The binder covered a face of its target built from a helical stretch, a short strand and nearby loops, where charged side chains lay among aromatic and small hydrophobic ones. The target was a BolA family transcriptional regulator from Alphaproteobacteria, and the binder was a nanobody. Every structure and outcome here was computed, and none rests on a binding measurement.

Target sequence: MTEHKSHLSRAERIETQLRERFSPVHFVLTDQSASHAGHAGARAGGETHYHLAMQAAAFEGLSRVARQRLVYDTLREEFDTGLHALTLDLKPAAGV

Starting nanobody: EVQLVESGGGLVQAGGSLRLSCVASGISISDDWLAWYRQPPGNERDWVATIFDDLTFYADSVKGRFTVSRDNAKNTLYLQMNSLEPEDTATYYCWDQDSDIWGQGTLVTVSS

Co-folded model of the target and the binder:
Amino acid sequence: MTEHKSHLSRAERIETQLRERFSPVHFVLTDQSASHAGHAGARAGGETHYHLAMQAAAFEGLSRVARQRLVYDTLREEFDTGLHALTLDLKPAAGV
Amino acid sequence: EVQLVESGGGLVQAGGSLRLSCVASGISISDDWLAWYRQPPGNERDWVATIFDDLTFYADSVKGRFTVSRDNAKNTLYLQMNSLEPEDTATYYCWDQDSDIWGQGTLVTVSS
Repeated sequence: MTEHKSHLSRAERIETQLRERFSPVHFVLTDQSASHAGHAGARAGGETHYHLAMQAAAFEGLSRVARQRLVYDTLREEFDTGLHALTLDLKPAAGV
Repeated sequence: EVQLVESGGGLVQAGGSLRLSCVASGISISDDWLAWYRQPPGNERDWVATIFDDLTFYADSVKGRFTVSRDNAKNTLYLQMNSLEPEDTATYYCWDQDSDIWGQGTLVTVSS
């Protein structure tokens, strides 16, 4: 018997890595590969194009580029293995 | 209006090198996710390489042979292609994810 959770999907790996690193107060990850089928690099099977909306305290005081750099660097292995595009909407945690 | 214009393509013998350029106008690309794609004759467009800030990523088929870089003062993205193989024959496109704009492409032909 070898059925186990060590073979996470890309979306599951992305969510796990980002929740561990950033402890976000808001997290939505959308696979957009099918909706981008007319763009180069898209595949009908998914797992190549995502949109991420995330709010986390770690983004406080950082520029847009600095926030994006943190996320892209955290997910380096995913880009090395087939993630082609990740659009980002990164906000600090609400300070209410 | 945003334009991306590729150049530097041509005919080269296998084992040779080419340097492609992608010049942007209408935006600054220094803060953008920028990529090179290629479309071999009769095939779909395939991802080649990406640069964002100082991060670079490469398709397995080009690792060690191709280098993506950027000159922010010239608003230009580059692809240095070494050890070219006939399978690298394609039209090469640059893409700016932030604006979702593509260049018109530059043809690279690698002869055996």

Residues are numbered sequentially along each chain, not by an antibody scheme. In the starting model, CDR2 lay along the target's helical stretch from V65 to F79, with CDR1 beside it. CDR3 reached the target's strand at A85 to T87, and the framework met its loops at A40 and H84. Each round made two replacements in the nanobody and was compared with the working design, the best one up to then.

Round 1 tried D31->P in CDR1 and D54->Y in CDR2. D31 had rested against the target's V65, and D54 had formed a salt bridge with its R69. The variant ranked lower, and the starting design stayed. No reliable binding arrangement emerged, so the cause was uncertain: proline may have constrained the loop, or the lost charge may have mattered.

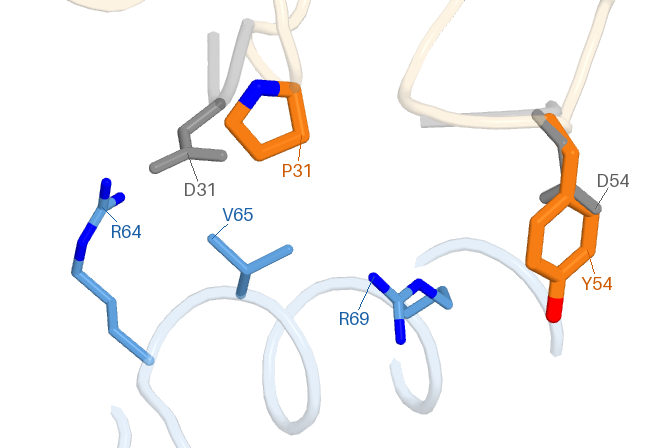
D31->P and D54->Y near R64, V65 and R69, with old side chains in gray, new ones in orange and target residues in blue. Each close-up shows one of several predicted models, with close polar atoms joined by dashes; the text follows the consensus of the predictions, so the two can differ.

Round 2 paired W33->F in CDR1 with S99->A in CDR3. W33 had lain against the target's Y72 and F79, while S99 had no consistent contact. The pair was predicted to be strongly advantageous and entered the working design. F33 kept both aromatic partners, and A99 remained out of contact. A smaller ring may have fitted between them more comfortably, although an indirect effect of A99 could not be excluded.

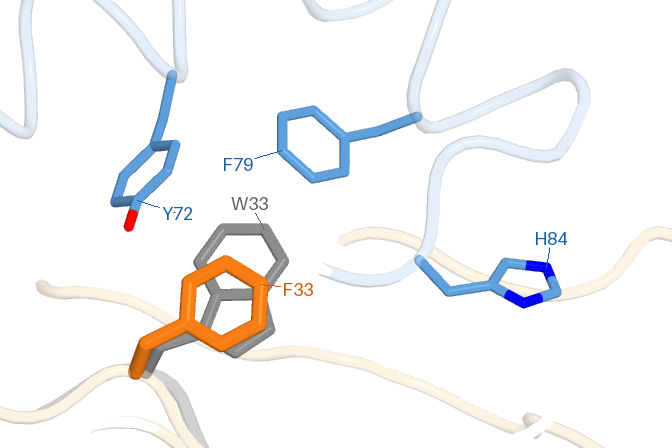
W33->F with the target's Y72, F79 and H84.

In round 3, CDR1 received D31->G and D32->I. In the working design, D31 touched the target's V65 and made a backbone hydrogen bond to R64, which D32 only grazed. This variant outperformed in silico, and both replacements were carried forward. G31 kept the hydrogen bond, I32 made no lasting contact, and the binder's Q97 gained packing against the target's L86. Glycine's flexibility or the removal of two neighboring negative charges may have helped the loop settle.

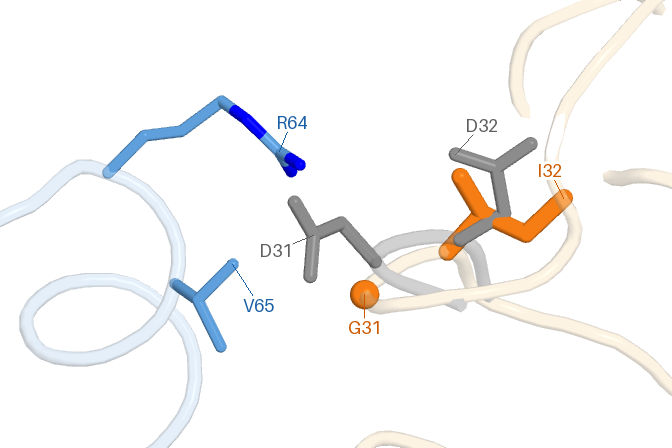
D31->G and D32->I beside the target's R64 and V65.

Round 4 combined G31->A with F52->P in CDR2. G31 had supplied the backbone bond to R64, and F52 had spanned the target's V65, Q68, R69 and Y72. The variant ranked far lower and could not be placed on the target with confidence. Proline plausibly removed a broad contact surface and distorted CDR2, but alanine's share was unknown.

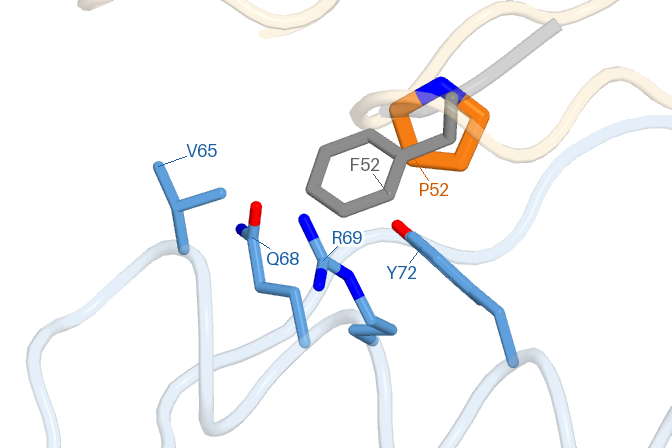
F52->P with the target's V65, Q68, R69 and Y72.

Round 5 brought G31->D, again at the residue bonded to R64, and L55->M, where leucine had sat against the target's R69, Y72 and D73. The combination underperformed in silico. D31 touched V65 instead of bonding to R64, and M55 kept leucine's partners while also reaching R76. Elsewhere, F52 lost V65 and the binder's T56 lost its backbone bond to R76. The longer methionine may have nudged CDR2, though restoring the aspartate could also have been responsible.

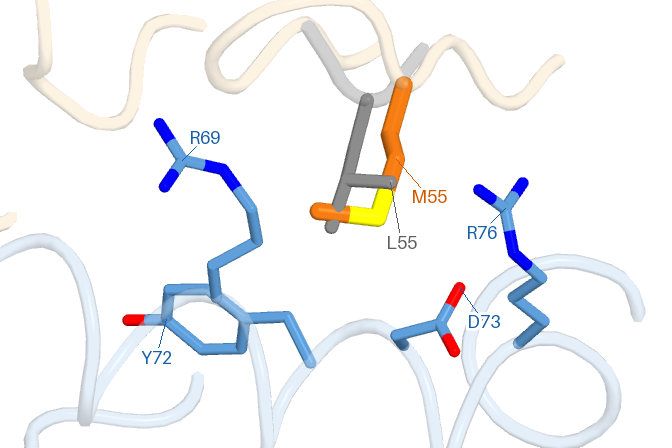
L55->M with the target's R69, Y72, D73 and R76.

F52->V and T56->S followed in round 6. F52 had covered the target's helix from V65 to Y72, and T56 had bonded to R76. These replacements were predicted to be severely damaging. V52 reached only Y72, S56 merely brushed R76, and G31 lost its bond to R64, although the binder's D53 gained packing against R69. Valine was probably too short to span the helical turns that the ring had covered.

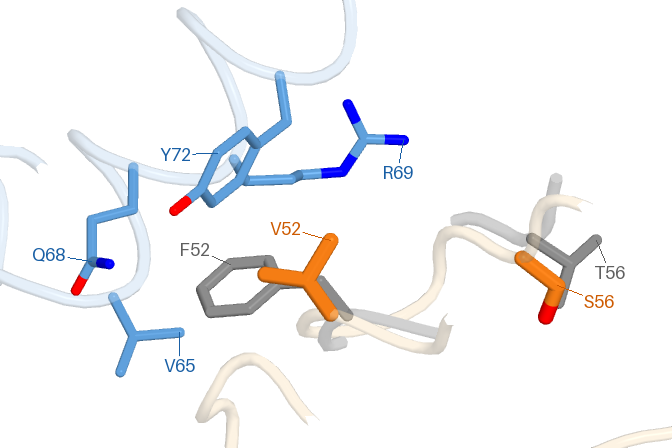
F52->V and T56->S near the target's V65, Q68, R69 and Y72.

Round 7 tested F57->L in CDR2 and W95->H in CDR3. F57 had leaned on the target's R76 and F79, and W95 on its A85. The result ranked far below the working design, with no dependable model of the complex. Both replacements reduced hydrophobic surface, and either could have weakened the fit.

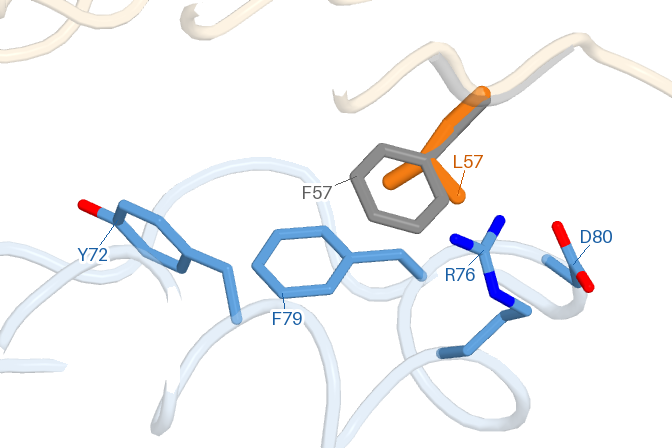
F57->L, laid onto the earlier design's pose, with the target's Y72, R76, F79 and D80.

Round 8 introduced L55->N and, in CDR3, D100->N. L55 had contacted the target's R69, Y72 and D73, whereas D100 had only skimmed H39. The variant underperformed by a wide margin in silico. N55 formed hydrogen bonds to D73 and R76, N100 had no stable partner, and the binder shifted. F52 left V65 and Q68 and gained F79, F57 reached D80, D98 bonded to Q68, and G31 lost R64. The new polar bonds apparently did not make up for the original hydrophobic fit.

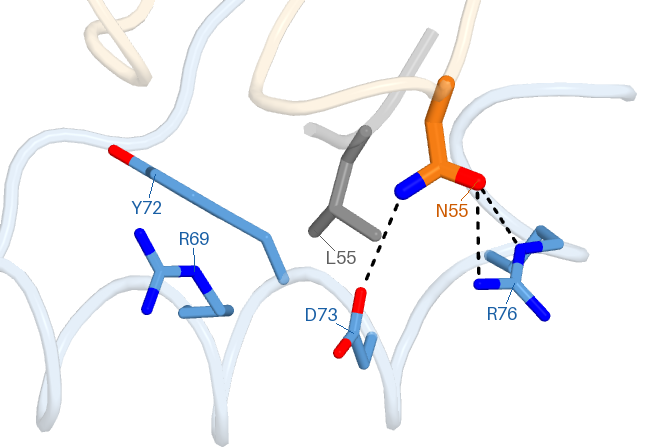
L55->N with the target's R69, Y72, D73 and R76.

In round 9 the replacements were F33->L and D53->K. F33 had met the target's Y72 and F79, while D53 had touched V65 and formed a salt bridge with R69. This design ranked lower. L33 retained both partners and K53 still touched V65, but the salt bridge was gone. Placing a positive charge near arginine was a likely cost, and losing the ring at position 33 may have added to it.

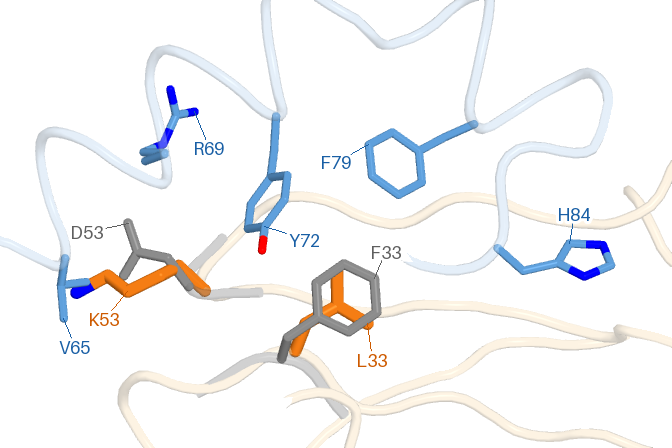
F33->L and D53->K with the target's V65, R69, Y72, F79 and H84.

Round 10 joined F52->Y, at the ring lying across the target's helix, with D98->S in CDR3, where aspartate had lightly touched the target's T87. The prediction was that the pair was highly damaging. Yet Y52 kept all of phenylalanine's partners and added a hydrogen bond to Q68, while S98 made no regular contact. These contacts did not explain the result. Burying a hydroxyl may have been costly, or D98, which paired with R64 in the starting model, may still have offered a useful charge.

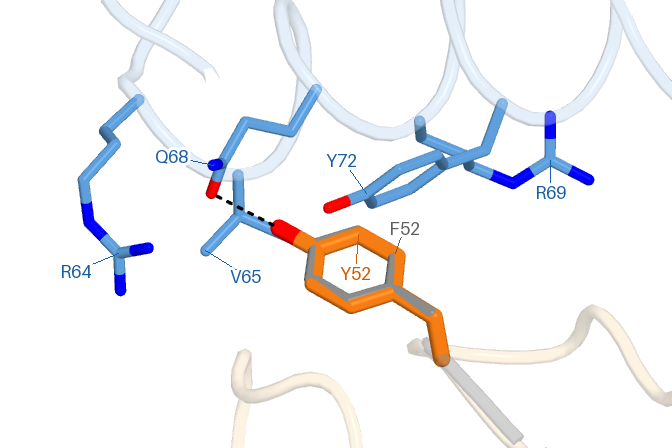
F52->Y with the target's R64, V65, Q68, R69 and Y72.

Round 11 tried F52->Y with L55->A, altering two residues that had shared the target's R69 and Y72. The variant ranked much lower, and its position on the target was unresolved. Alanine would have left much of leucine's space empty, though tyrosine was already suspect from round 10.

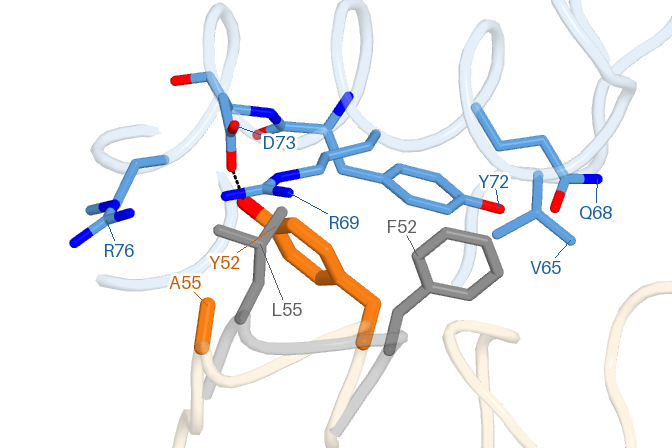
F52->Y and L55->A with the target's V65, Q68, R69, Y72, D73 and R76.

Round 12 made F52->L and F57->N, replacing the rings that had covered the target's V65 to Y72 and its R76 and F79, respectively. The design heavily underperformed in silico and yielded no trustworthy complex. Removing both rings probably stripped much of CDR2's nonpolar contact with the helix.

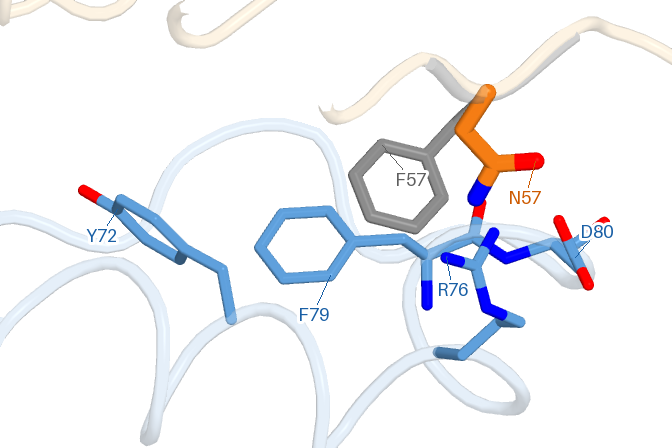
F57->N, laid onto the earlier design's pose, with the target's Y72, R76, F79 and D80.

L55->Y and D100->V made up round 13. Leucine had nestled against the target's R69, Y72 and D73, and aspartate had been at the fringe of H39. Together they were predicted to be very damaging, and no clear binding mode was found. Tyrosine may have been too bulky for leucine's space, although the change at position 100 could have contributed.

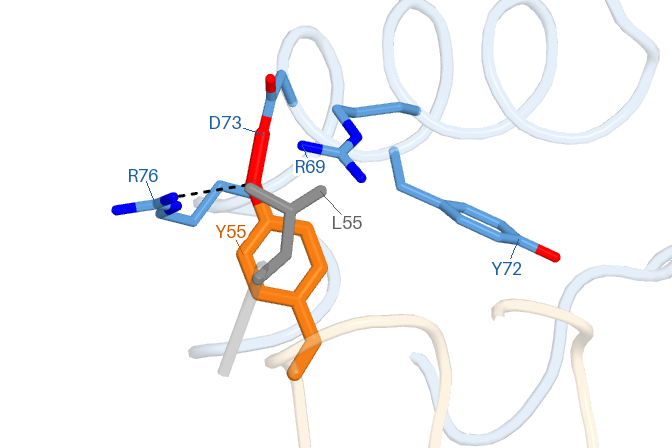
L55->Y with the target's R69, Y72, D73 and R76.

Round 14 coupled F52->L, at the broad helix contact, with Y58->F in CDR2, where tyrosine had made glancing contact with the target's D80. It ranked far lower, without a convincing placement. Because Y58->F removed only a peripheral hydroxyl, the loss of the ring at position 52 seemed the likelier cause.

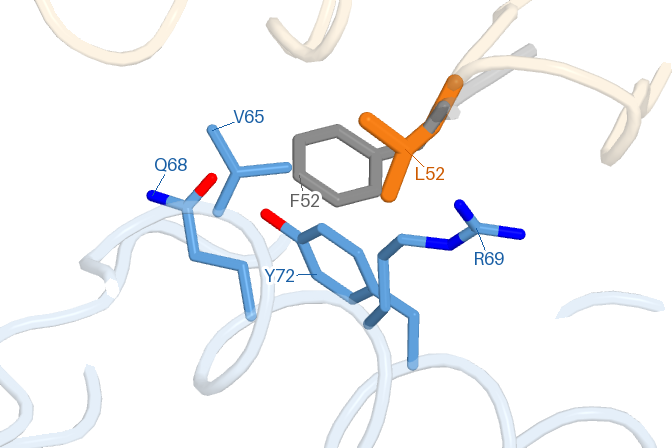
F52->L with the target's V65, Q68, R69 and Y72.

Round 15 combined G31->D and F52->L, changing the residue bonded to the target's R64 and the ring next to its V65. The variant fell far short of the working design in silico, and its docking was uncertain. Both replacements had appeared in earlier losing pairs, and together they may have loosened the hold on this end of the helix.

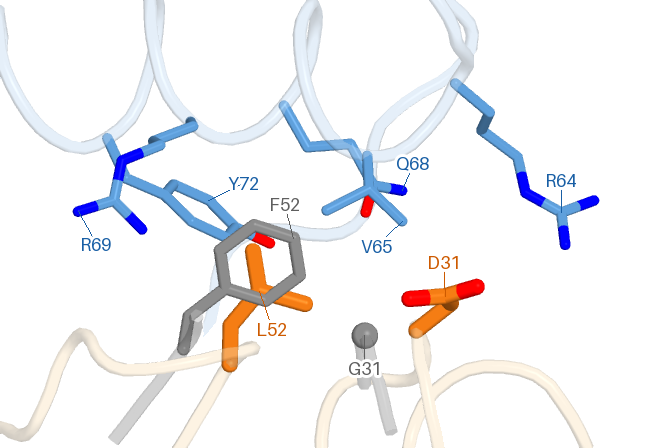
F52->L and G31->D with the target's R64, V65, Q68, R69 and Y72.

Round 16 examined D54->E and T56->I. D54 had formed a salt bridge with the target's R69, and T56 a backbone bond to R76. The pair ranked lower. E54 preserved the bridge and also lay against R69, but I56 lost the hydrogen bond and only grazed R76. That lost bond was the more visible cost, suggesting that a side chain can influence how its backbone meets the target.

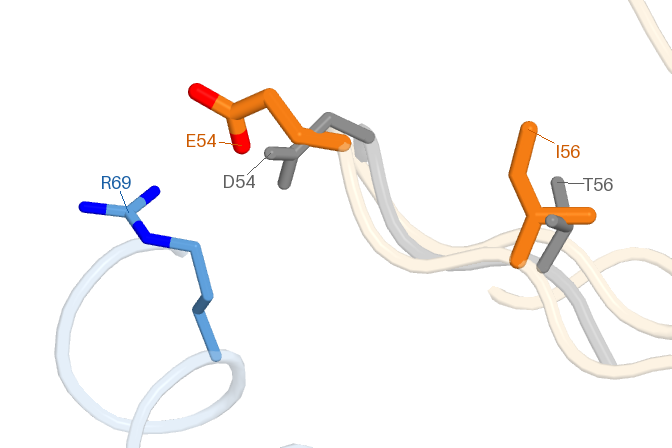
D54->E and T56->I near the target's R69.

Round 17 tested F33->Y and F52->L. The two rings had both contacted the target's Y72, with F33 also meeting F79 and F52 extending to V65. The replacements were predicted to be strongly damaging, and no reliable complex resulted. Every pair containing F52->L had fared this way, so little could be inferred about tyrosine at position 33.

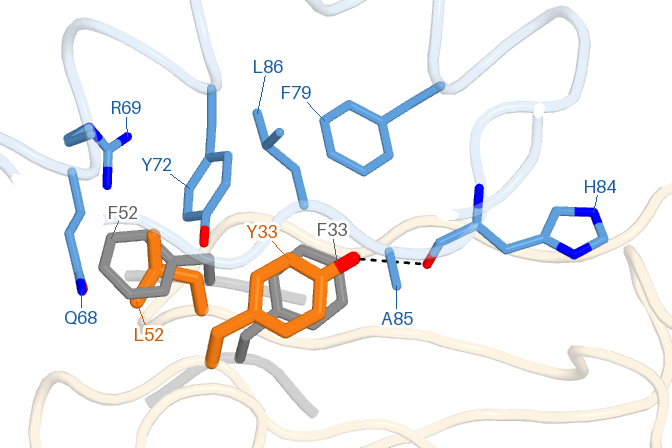
F33->Y and F52->L with the target's Q68, R69, Y72, F79, H84, A85 and L86.

The best design overall was the one from round 3, carrying D31->G, D32->I, W33->F and S99->A. It ranked far above the start, and its interface was predicted with confidence.

Final nanobody: EVQLVESGGGLVQAGGSLRLSCVASGISISGIFLAWYRQPPGNERDWVATIFDDLTFYADSVKGRFTVSRDNAKNTLYLQMNSLEPEDTATYYCWDQDADIWGQGTLVTVSS

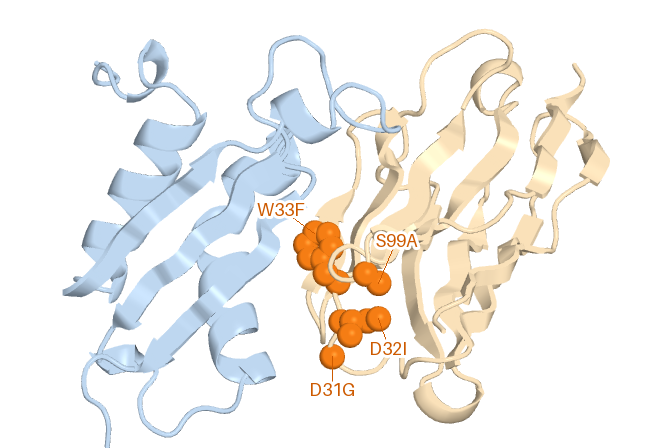
The final complex, with the target in pale blue, the binder in pale orange and side chains that differ from the start as orange spheres.

The predictions favored a closely fitted hydrophobic cover over the target's helix: binder F52 across V65, Q68, R69 and Y72, L55 against R69, Y72 and D73, F33 against Y72 and F79, and F57 against R76 and F79. Around that core, they favored acidic side chains at binder positions 53 and 54 facing R69, with G31 and T56 making backbone bonds to R64 and R76. The binder's W95 and Q97 held the target's strand, Q97 also bonded to Y72, and framework residues R45, W47 and W102 met the loops.

The changes to avoid, on these predictions, were shrinking or hydroxylating F52, replacing the ring of F57, making L55 smaller, larger or polar, and putting a positive charge near R69. Since replacements always came in pairs, these preferences remained inferences, best supported at positions 52 and 55. At both, an added hydrogen bond to the target did not bring a better predicted design.